# Reading a nanobody interface with L-rhamnose mutarotase

The starting design was a nanobody (VHH) that lay against its target, L-rhamnose mutarotase from Actinomycetes, using all three CDR loops and part of its framework. Every structure and outcome described here was computed, and none was measured in an experiment.

Starting binder: QVQLQESGGGLVQAGGSLRLSCAASGYISGIFYMGWYRQAPGKEREFVAAIYSDGDTEYADSVKGRFTISRDNAKNTVYLQMNSLKPEDTAVYYCAAVISRGRGFRGYWGQGTQVTVSS

Target: MPPTVPTGLRLELSRARLLPGRADEHRQWMQELTDRYDECLDTLPAERAAFEATFRHTEADGSEWMYHLQLIGEDGRGLDTSNPVDAAHEAWARRVKEAGWEELRPVFMLAPQHIMDALTHWGRTGTP

Predicted structure:
Amino acid sequence: MPPTVPTGLRLELSRARLLPGRADEHRQWMQELTDRYDECLDTLPAERAAFEATFRHTEADGSEWMYHLQLIGEDGRGLDTSNPVDAAHEAWARRVKEAGWEELRPVFMLAPQHIMDALTHWGRTGTP
Amino acid sequence: QVQLQESGGGLVQAGGSLRLSCAASGYISGIFYMGWYRQAPGKEREFVAAIYSDGDTEYADSVKGRFTISRDNAKNTVYLQMNSLKPEDTAVYYCAAVISRGRGFRGYWGQGTQVTVSS
Repeated sequence: MPPTVPTGLRLELSRARLLPGRADEHRQWMQELTDRYDECLDTLPAERAAFEATFRHTEADGSEWMYHLQLIGEDGRGLDTSNPVDAAHEAWARRVKEAGWEELRPVFMLAPQHIMDALTHWGRTGTP
Repeated sequence: QVQLQESGGGLVQAGGSLRLSCAASGYISGIFYMGWYRQAPGKEREFVAAIYSDGDTEYADSVKGRFTISRDNAKNTVYLQMNSLKPEDTAVYYCAAVISRGRGFRGYWGQGTQVTVSS
């Protein structure tokens, strides 16, 4: 972890290639998360997830990739299948992306100090 | 933390077989899948095979019908049976464990085991 990432937190960026022809299903997956946004929020405390974002990119050769950026506490728990939105997560991933991933190296993180303090507190404790 | 230890690599003639093993230890809750990747000199690491938590499997096209992934849940060990080996299968083979976490995944890698297929 670069020194600008708070102690006890991890800044992670990964990407995976979408299975051919699955861009519409990835859009459906993101639409489901959007429709169930409050359920997604309920998963963050136990996961110690202070920030998550998902991106798509199409390479020049036509291959499509999903990117996932997250700031998480090291003590965060994994998937909680008692939450319905999490119960579907692995099924969506298998349906849409190739197995495997590529990790991008974090090198620098910056936020206004009061935002950094809030992210750090949440990532360490899962509480406001 | 997950720790992965591969074994079973070596030198084999084209058309031969090898069986790789990967023993997982440490904290393994939330495993989405375990799998095998390989990297030949000067090439990017590529996916080979995966076995999901429900027992379903997935293979790269280049190995379908020749390689079989399996799992012994009692031993937390994953195996890769490699049959009909070709010189193009020569690589360092890495075991991976992928954990579901947040809306993303976190992976762990073994040290790798060399597989060399001579013509």

Residues are numbered sequentially along each chain, without an antibody numbering scheme.

In CDR1, binder Phe32 rested on the target helix bearing Glu90, Ala93 and Arg94, while binder Tyr33 met the target loop at Ala99 and Gly100. In CDR2, Asp54 and Asp56 formed salt bridges with target Arg94. CDR3 set Val98 against target Trp101 and paired Arg103 with target Glu47 and Asp86.

Each mutant was built from, and compared with, the parent sequence, meaning the best design up to that point.

## Tyr33Arg and Arg103Val

With Tyr33Arg and Arg103Val, the modelled interface deteriorated sharply, and the mutant was dropped. No reliable pose emerged, so its contacts could not be read. Valine could not have kept the salt bridges from binder Arg103 to target Glu47 and Asp86, but either swap may have been responsible.

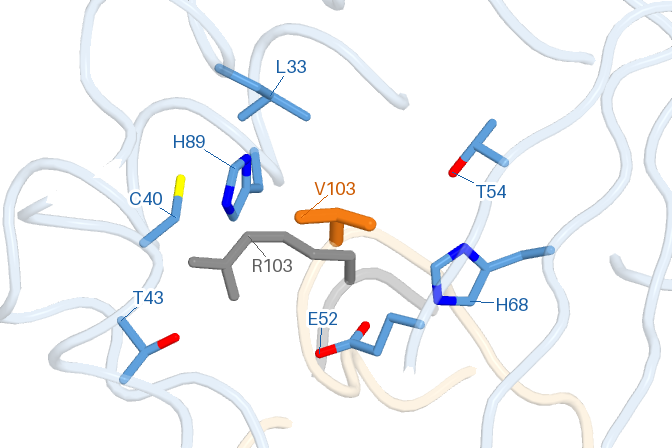
Arg103Val is shown near target Thr43, Glu52 and His89, with the old side chain gray, the new one orange and target residues blue. Throughout, dashed lines are the polar contacts of just the one model drawn; only those that persist from model to model count as bonds in the text.

## Tyr33Glu

Tyr33Glu was predicted to be helpful and entered the parent sequence. Tyrosine had leaned on target Ala99 and hydrogen-bonded to the backbone of target Gly100. Glutamate kept that bond and added a salt bridge to target Lys97. The charge pairing probably outweighed the losses nearby, including the hold of binder Tyr37 on target Gly100.

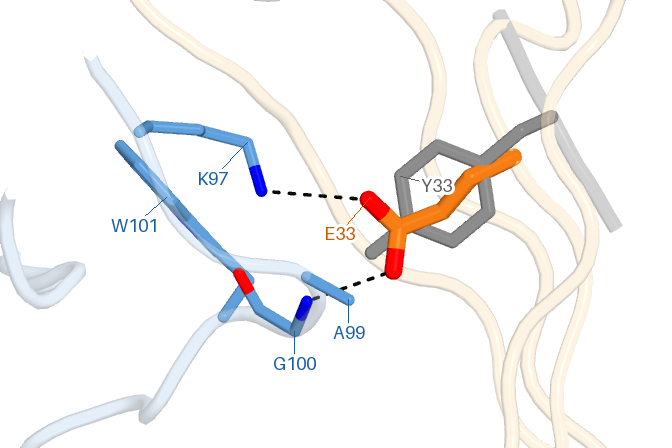
Tyr33Glu is shown with target Lys97, Ala99, Gly100 and Trp101.

## Gly102Val and Arg103Gly

The modelled interaction got stronger with Gly102Val and Arg103Gly, and both were carried forward. Where glycine had hardly reached the target, binder Val102 nestled against target Cys40, Thr43 and His89, and its backbone bonded to target His68. Binder position 103 gave up its salt bridges and made a backbone hydrogen bond to target Thr54, while binder Arg101 took over the pairing with target Glu47. Glycine's flexibility may have let the loop resettle, although neither swap was tested alone.

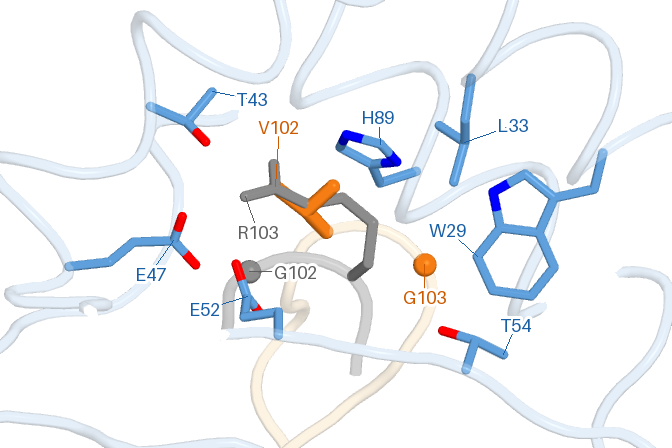
Gly102Val and Arg103Gly appear among target Thr43, Glu47, Thr54 and His89.

## Phe32Arg, Arg101Tyr and Gly104Ala

Together, Phe32Arg, Arg101Tyr and Gly104Ala had a strongly negative predicted effect and were discarded. Binder Arg32 gained a salt bridge to target Glu90, and binder Ala104 touched target His68. However, the neutral tyrosine lost arginine's salt bridge to target Glu47 and its hydrogen bonds to target Gln70 and Arg77. Binder Glu33 also let go of target Lys97, so the new charge pair came with the loss of established ones.

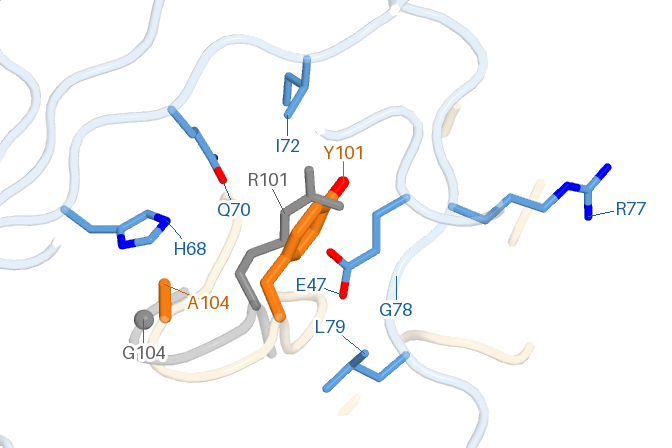
Arg101Tyr and Gly104Ala are drawn with target Glu47, His68, Gln70 and Gly78.

## Phe32Tyr, Asp56Thr and Val98Tyr

Combining Phe32Tyr, Asp56Thr and Val98Tyr made the modelled interaction much weaker, so the parent sequence stood. Binder Tyr32 only grazed target Glu90 and Ala93, where phenylalanine had sat closely. Binder Thr56 offered target Arg94 a hydrogen bond in place of a salt bridge, and binder Tyr98 stayed on target Trp101. Looser packing, lost charge or added bulk could each have contributed.

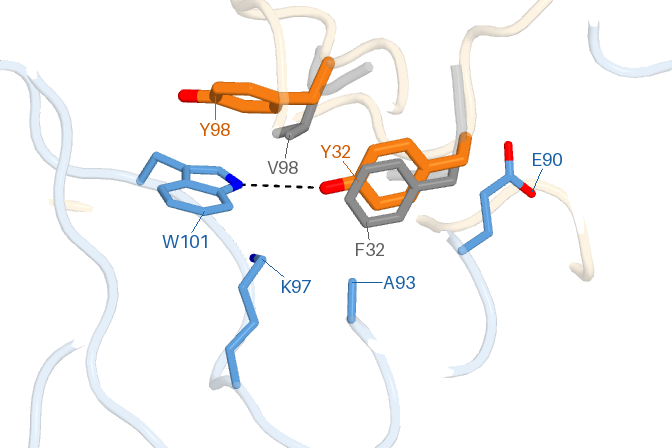
Phe32Tyr and Val98Tyr are shown with target Glu90, Ala93, Lys97 and Trp101.

## Arg101Lys and Phe105Tyr

Arg101Lys with Phe105Tyr was predicted to be harmful and was not kept. Lysine paired with target Glu47 and Glu52 but lacked arginine's bond to the backbone of target Arg77. Tyrosine retained most of phenylalanine's packing and added hydrogen bonds around target Ser14, while binder Val102 lost its backbone bond to target His68. Buried polar groups must shed water, which may be why the extra bonds did not compensate.

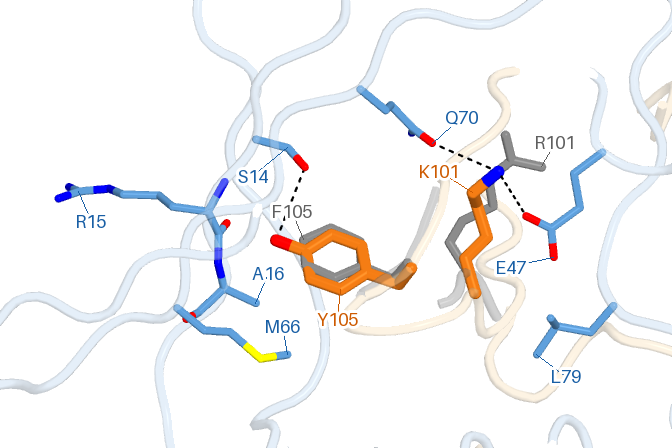
Arg101Lys and Phe105Tyr appear with target Ser14, Ala16, Glu47, Met66 and Gln70.

## Arg101Thr and Gly107Met

The modelled interface deteriorated with Arg101Thr and Gly107Met, and neither was retained. Methionine reached target Trp101, but the short, neutral threonine merely touched target Glu47, without arginine's salt bridge or hydrogen bonds. Binder Glu33 also parted from target Lys97. These lost charge pairs were a plausible cause.

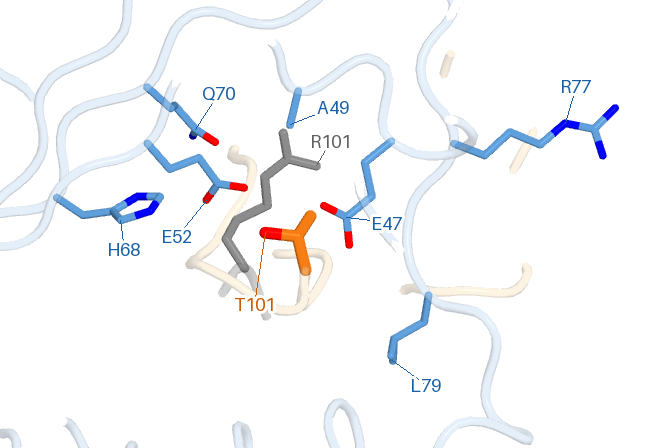
Arg101Thr is drawn with target Glu47, His68, Gln70 and Arg77.

## Arg101Gly and Val102Arg

For Arg101Gly and Val102Arg, the predicted effect was negative, leaving the parent sequence unchanged. The swaps effectively moved arginine one place along the loop, where it formed salt bridges with target Glu47 and Glu52. Binder Gly101 made almost no contact, and its predecessor's bonds to target Gln70 and Arg77 disappeared. Simply keeping a positive charge near these glutamates was apparently not enough.

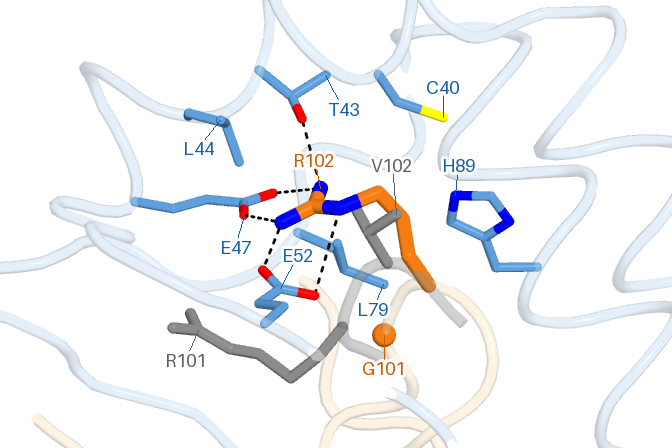
Arg101Gly and Val102Arg are shown among target Cys40, Thr43, Glu47, Glu52 and His89.

## Glu33Gln, Tyr52Asp and Ser100His

Glu33Gln, Tyr52Asp and Ser100His were jointly predicted to be very harmful and were set aside. The mutant could not be placed on the target with confidence. Glutamine removed the charge that had paired with target Lys97, and aspartate removed the ring that had covered target Arg94 and Ala99. Either loss, or the bulkier histidine, might have mattered.

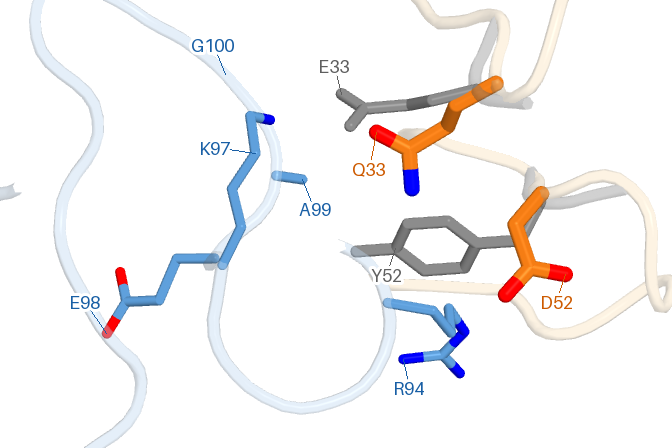
Glu33Gln and Tyr52Asp are shown near target Arg94, Lys97 and Ala99, with the mutant laid onto the earlier design's pose.

## Arg101Ser and Val102Ser

After Arg101Ser and Val102Ser, the modelled interaction got weaker, and the mutant was dropped. Binder Ser101 hydrogen-bonded to target His68 but could not form a salt bridge with target Glu47. Binder Ser102 scarcely reached target Cys40, Thr43 and His89, which valine had pressed against. Both serines were probably too small for their sites.

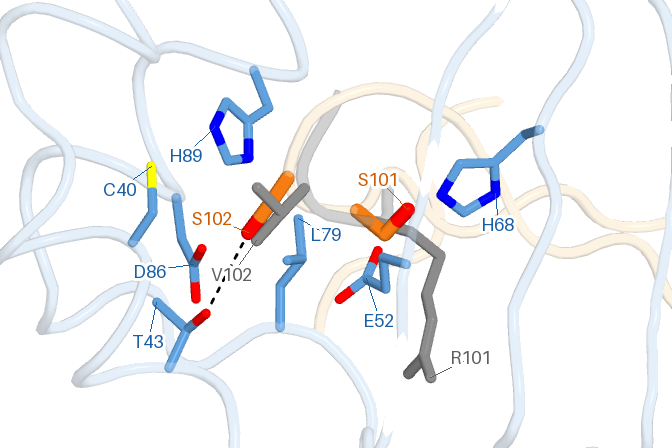
Arg101Ser and Val102Ser appear with target Cys40, Thr43, His68 and His89.

## Gly107Ala

On its own, Gly107Ala had a large negative predicted effect and was not adopted. The added methyl group met target Trp101, which glycine had only brushed, and binder Phe105 lost contact with target Arg15. These modest changes did not explain so large a drop.

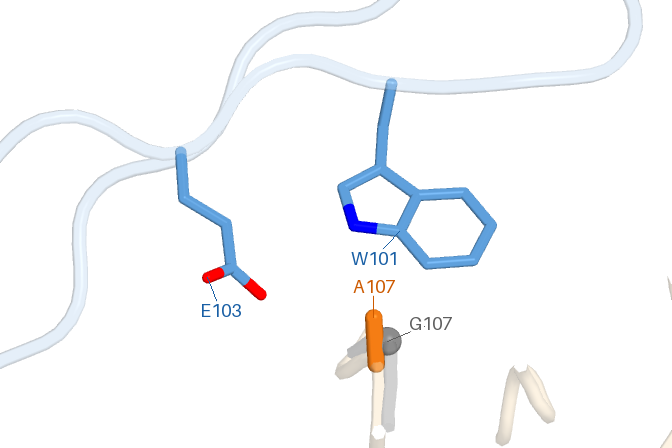
Gly107Ala is drawn beside target Trp101 and Glu103.

## Glu58Asn, Val98Leu and Gly107Ala

With Glu58Asn, Val98Leu and Gly107Ala, the modelled interface improved, and this mutant became the parent sequence. Binder Asn58 kept a bond to the backbone of target Ala99 and gained contact with target Glu98, perhaps because like charges no longer repelled. Binder Leu98 and Ala107 both lay against target Trp101, and binder Glu44 gained a salt bridge to target Arg105.

Gly107Ala had been predicted to be very harmful alone, so its companions seem to have offset or altered its effect. Their separate shares were unknown.

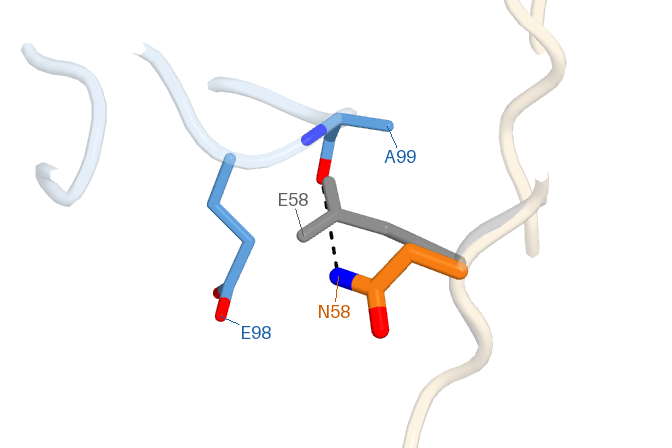
Glu58Asn is shown with target Glu98 and Ala99, with the old binder laid onto the new pose.

## Glu33Ser

Glu33Ser left the modelled interaction far weaker, so glutamate stayed. Glutamate had paired with target Lys97, touched target Ala99 and Trp101, and bonded to the backbone of target Gly100. Serine held no lasting contact at all. As a lone swap, it gave good reason to infer that this position needed glutamate's reach, its charge or both.

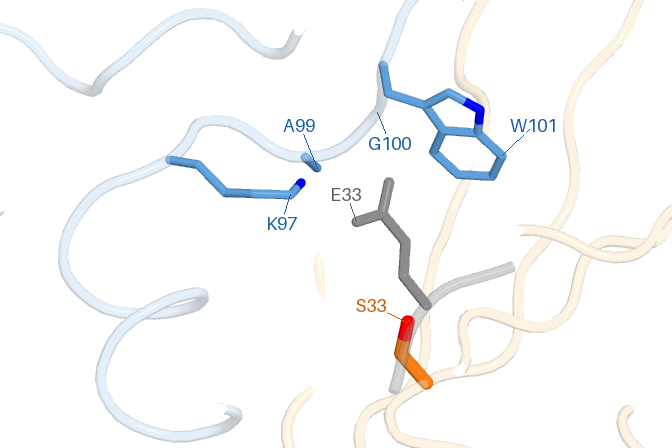
Glu33Ser appears with target Lys97, Ala99, Gly100 and Trp101.

## Phe32Met, Tyr52Arg and Gly103Arg

The combination of Phe32Met, Tyr52Arg and Gly103Arg was predicted to be harmless, but offered no clear gain and was not kept. Methionine preserved the packing on target Glu90 and Ala93, and binder Arg103 formed salt bridges with target Glu47 and Glu52. Meanwhile, binder Arg52 brought a like charge close to target Arg94, which lost its pairing with binder Asp56. Gains and losses may have cancelled.

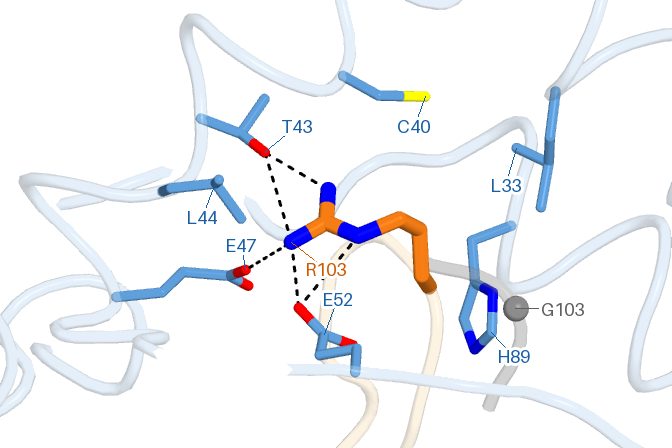
Gly103Arg is drawn among target Leu33, Cys40, Thr43, Glu47 and Glu52.

## Ala107Tyr

The predicted effect of Ala107Tyr was about neutral, and alanine remained. Tyrosine stayed on target Trp101, extended to target Glu12 and hydrogen-bonded to target Ser14. Losses elsewhere, including the bond from binder Ser100 to the backbone of target Glu90, may have balanced these additions.

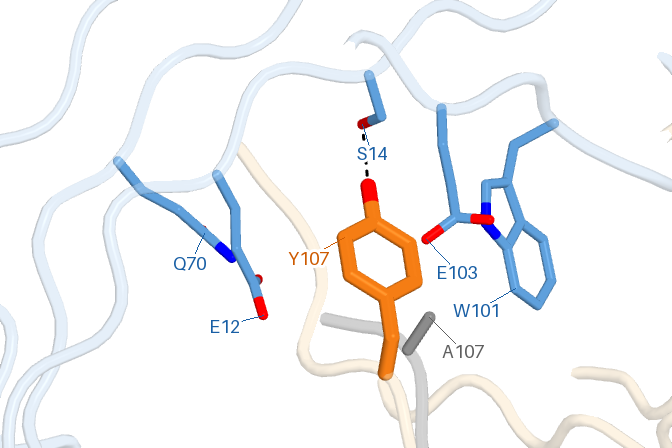
Ala107Tyr is shown with target Glu12, Ser14 and Trp101.

## Asp54Pro

Asp54Pro left the modelled interaction essentially as strong as before and was not carried forward. Aspartate had formed a salt bridge with target Arg94, whereas proline made no persistent contact. That bridge apparently contributed little, as often happens when water can screen a charge pair.

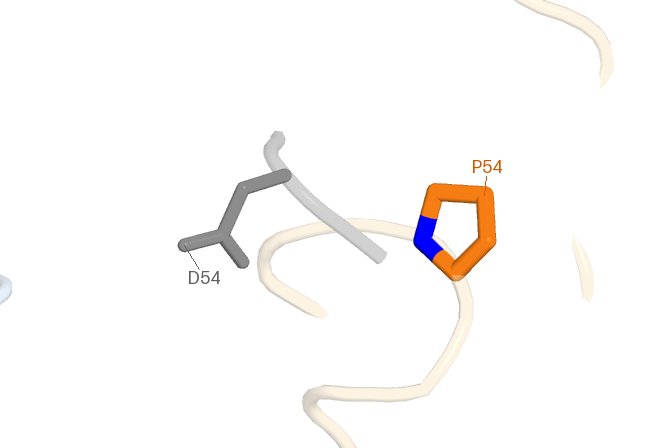
Asp54Pro is shown with the old binder laid onto the new pose and no target residue close enough to draw.

## Tyr52Thr and Ser100Leu

Tyr52Thr with Ser100Leu made little predicted difference, and the parent sequence was retained. Threonine still touched target Ala99 but lost tyrosine's hydrogen bonds to the backbone of that loop. Leucine spread across target Leu79, His89, Glu90 and Ala93, and this broader nonpolar contact may have made up the loss.

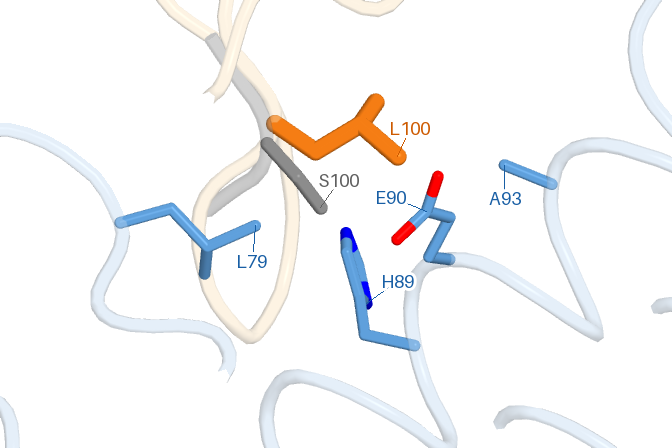
Ser100Leu appears with target Leu79, His89, Glu90 and Ala93.

## The resulting design

The best design carried Tyr33Glu, Glu58Asn, Val98Leu, Gly102Val, Arg103Gly and Gly107Ala. Its modelled interface was greatly improved over the start, although it was predicted with only moderate confidence.

Final binder: QVQLQESGGGLVQAGGSLRLSCAASGYISGIFEMGWYRQAPGKEREFVAAIYSDGDTNYADSVKGRFTISRDNAKNTVYLQMNSLKPEDTAVYYCAALISRVGGFRAYWGQGTQVTVSS

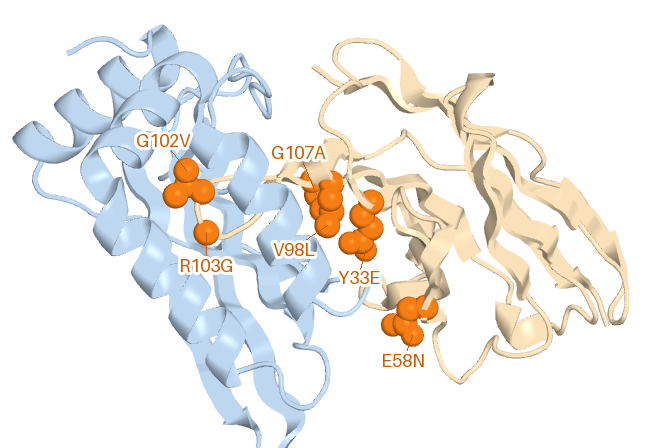
The whole final complex is shown with the target pale blue, the binder pale orange and the side chains that differ from the start as orange spheres.

## What this target wants from a binder

The predictions most clearly favored glutamate at binder position 33, facing target Lys97 and the backbone of target Gly100. In CDR3 they favored Arg101, reaching target Glu47 and Gln70, followed by a compact nonpolar Val102 and a flexible Gly103. Every mutant that replaced binder Arg101 fared worse, even with lysine, though each also carried other swaps.

The favored design surrounded target Trp101 with nonpolar groups from binder Leu98, Phe105, Ala107 and Trp109. It also kept a hydrophobic side chain at binder position 32 against the target helix, and a neutral amide at binder position 58 beside target Glu98. Binder position 54 tolerated losing its charge, while binder positions 52, 100 and 107 accepted changes in some sequence contexts.

The predictions argued against a short, neutral side chain at binder position 33, against shrinking binder positions 101 and 102, and against gaining new polar contacts at the expense of the salt bridges made by binder Glu33 and Arg101.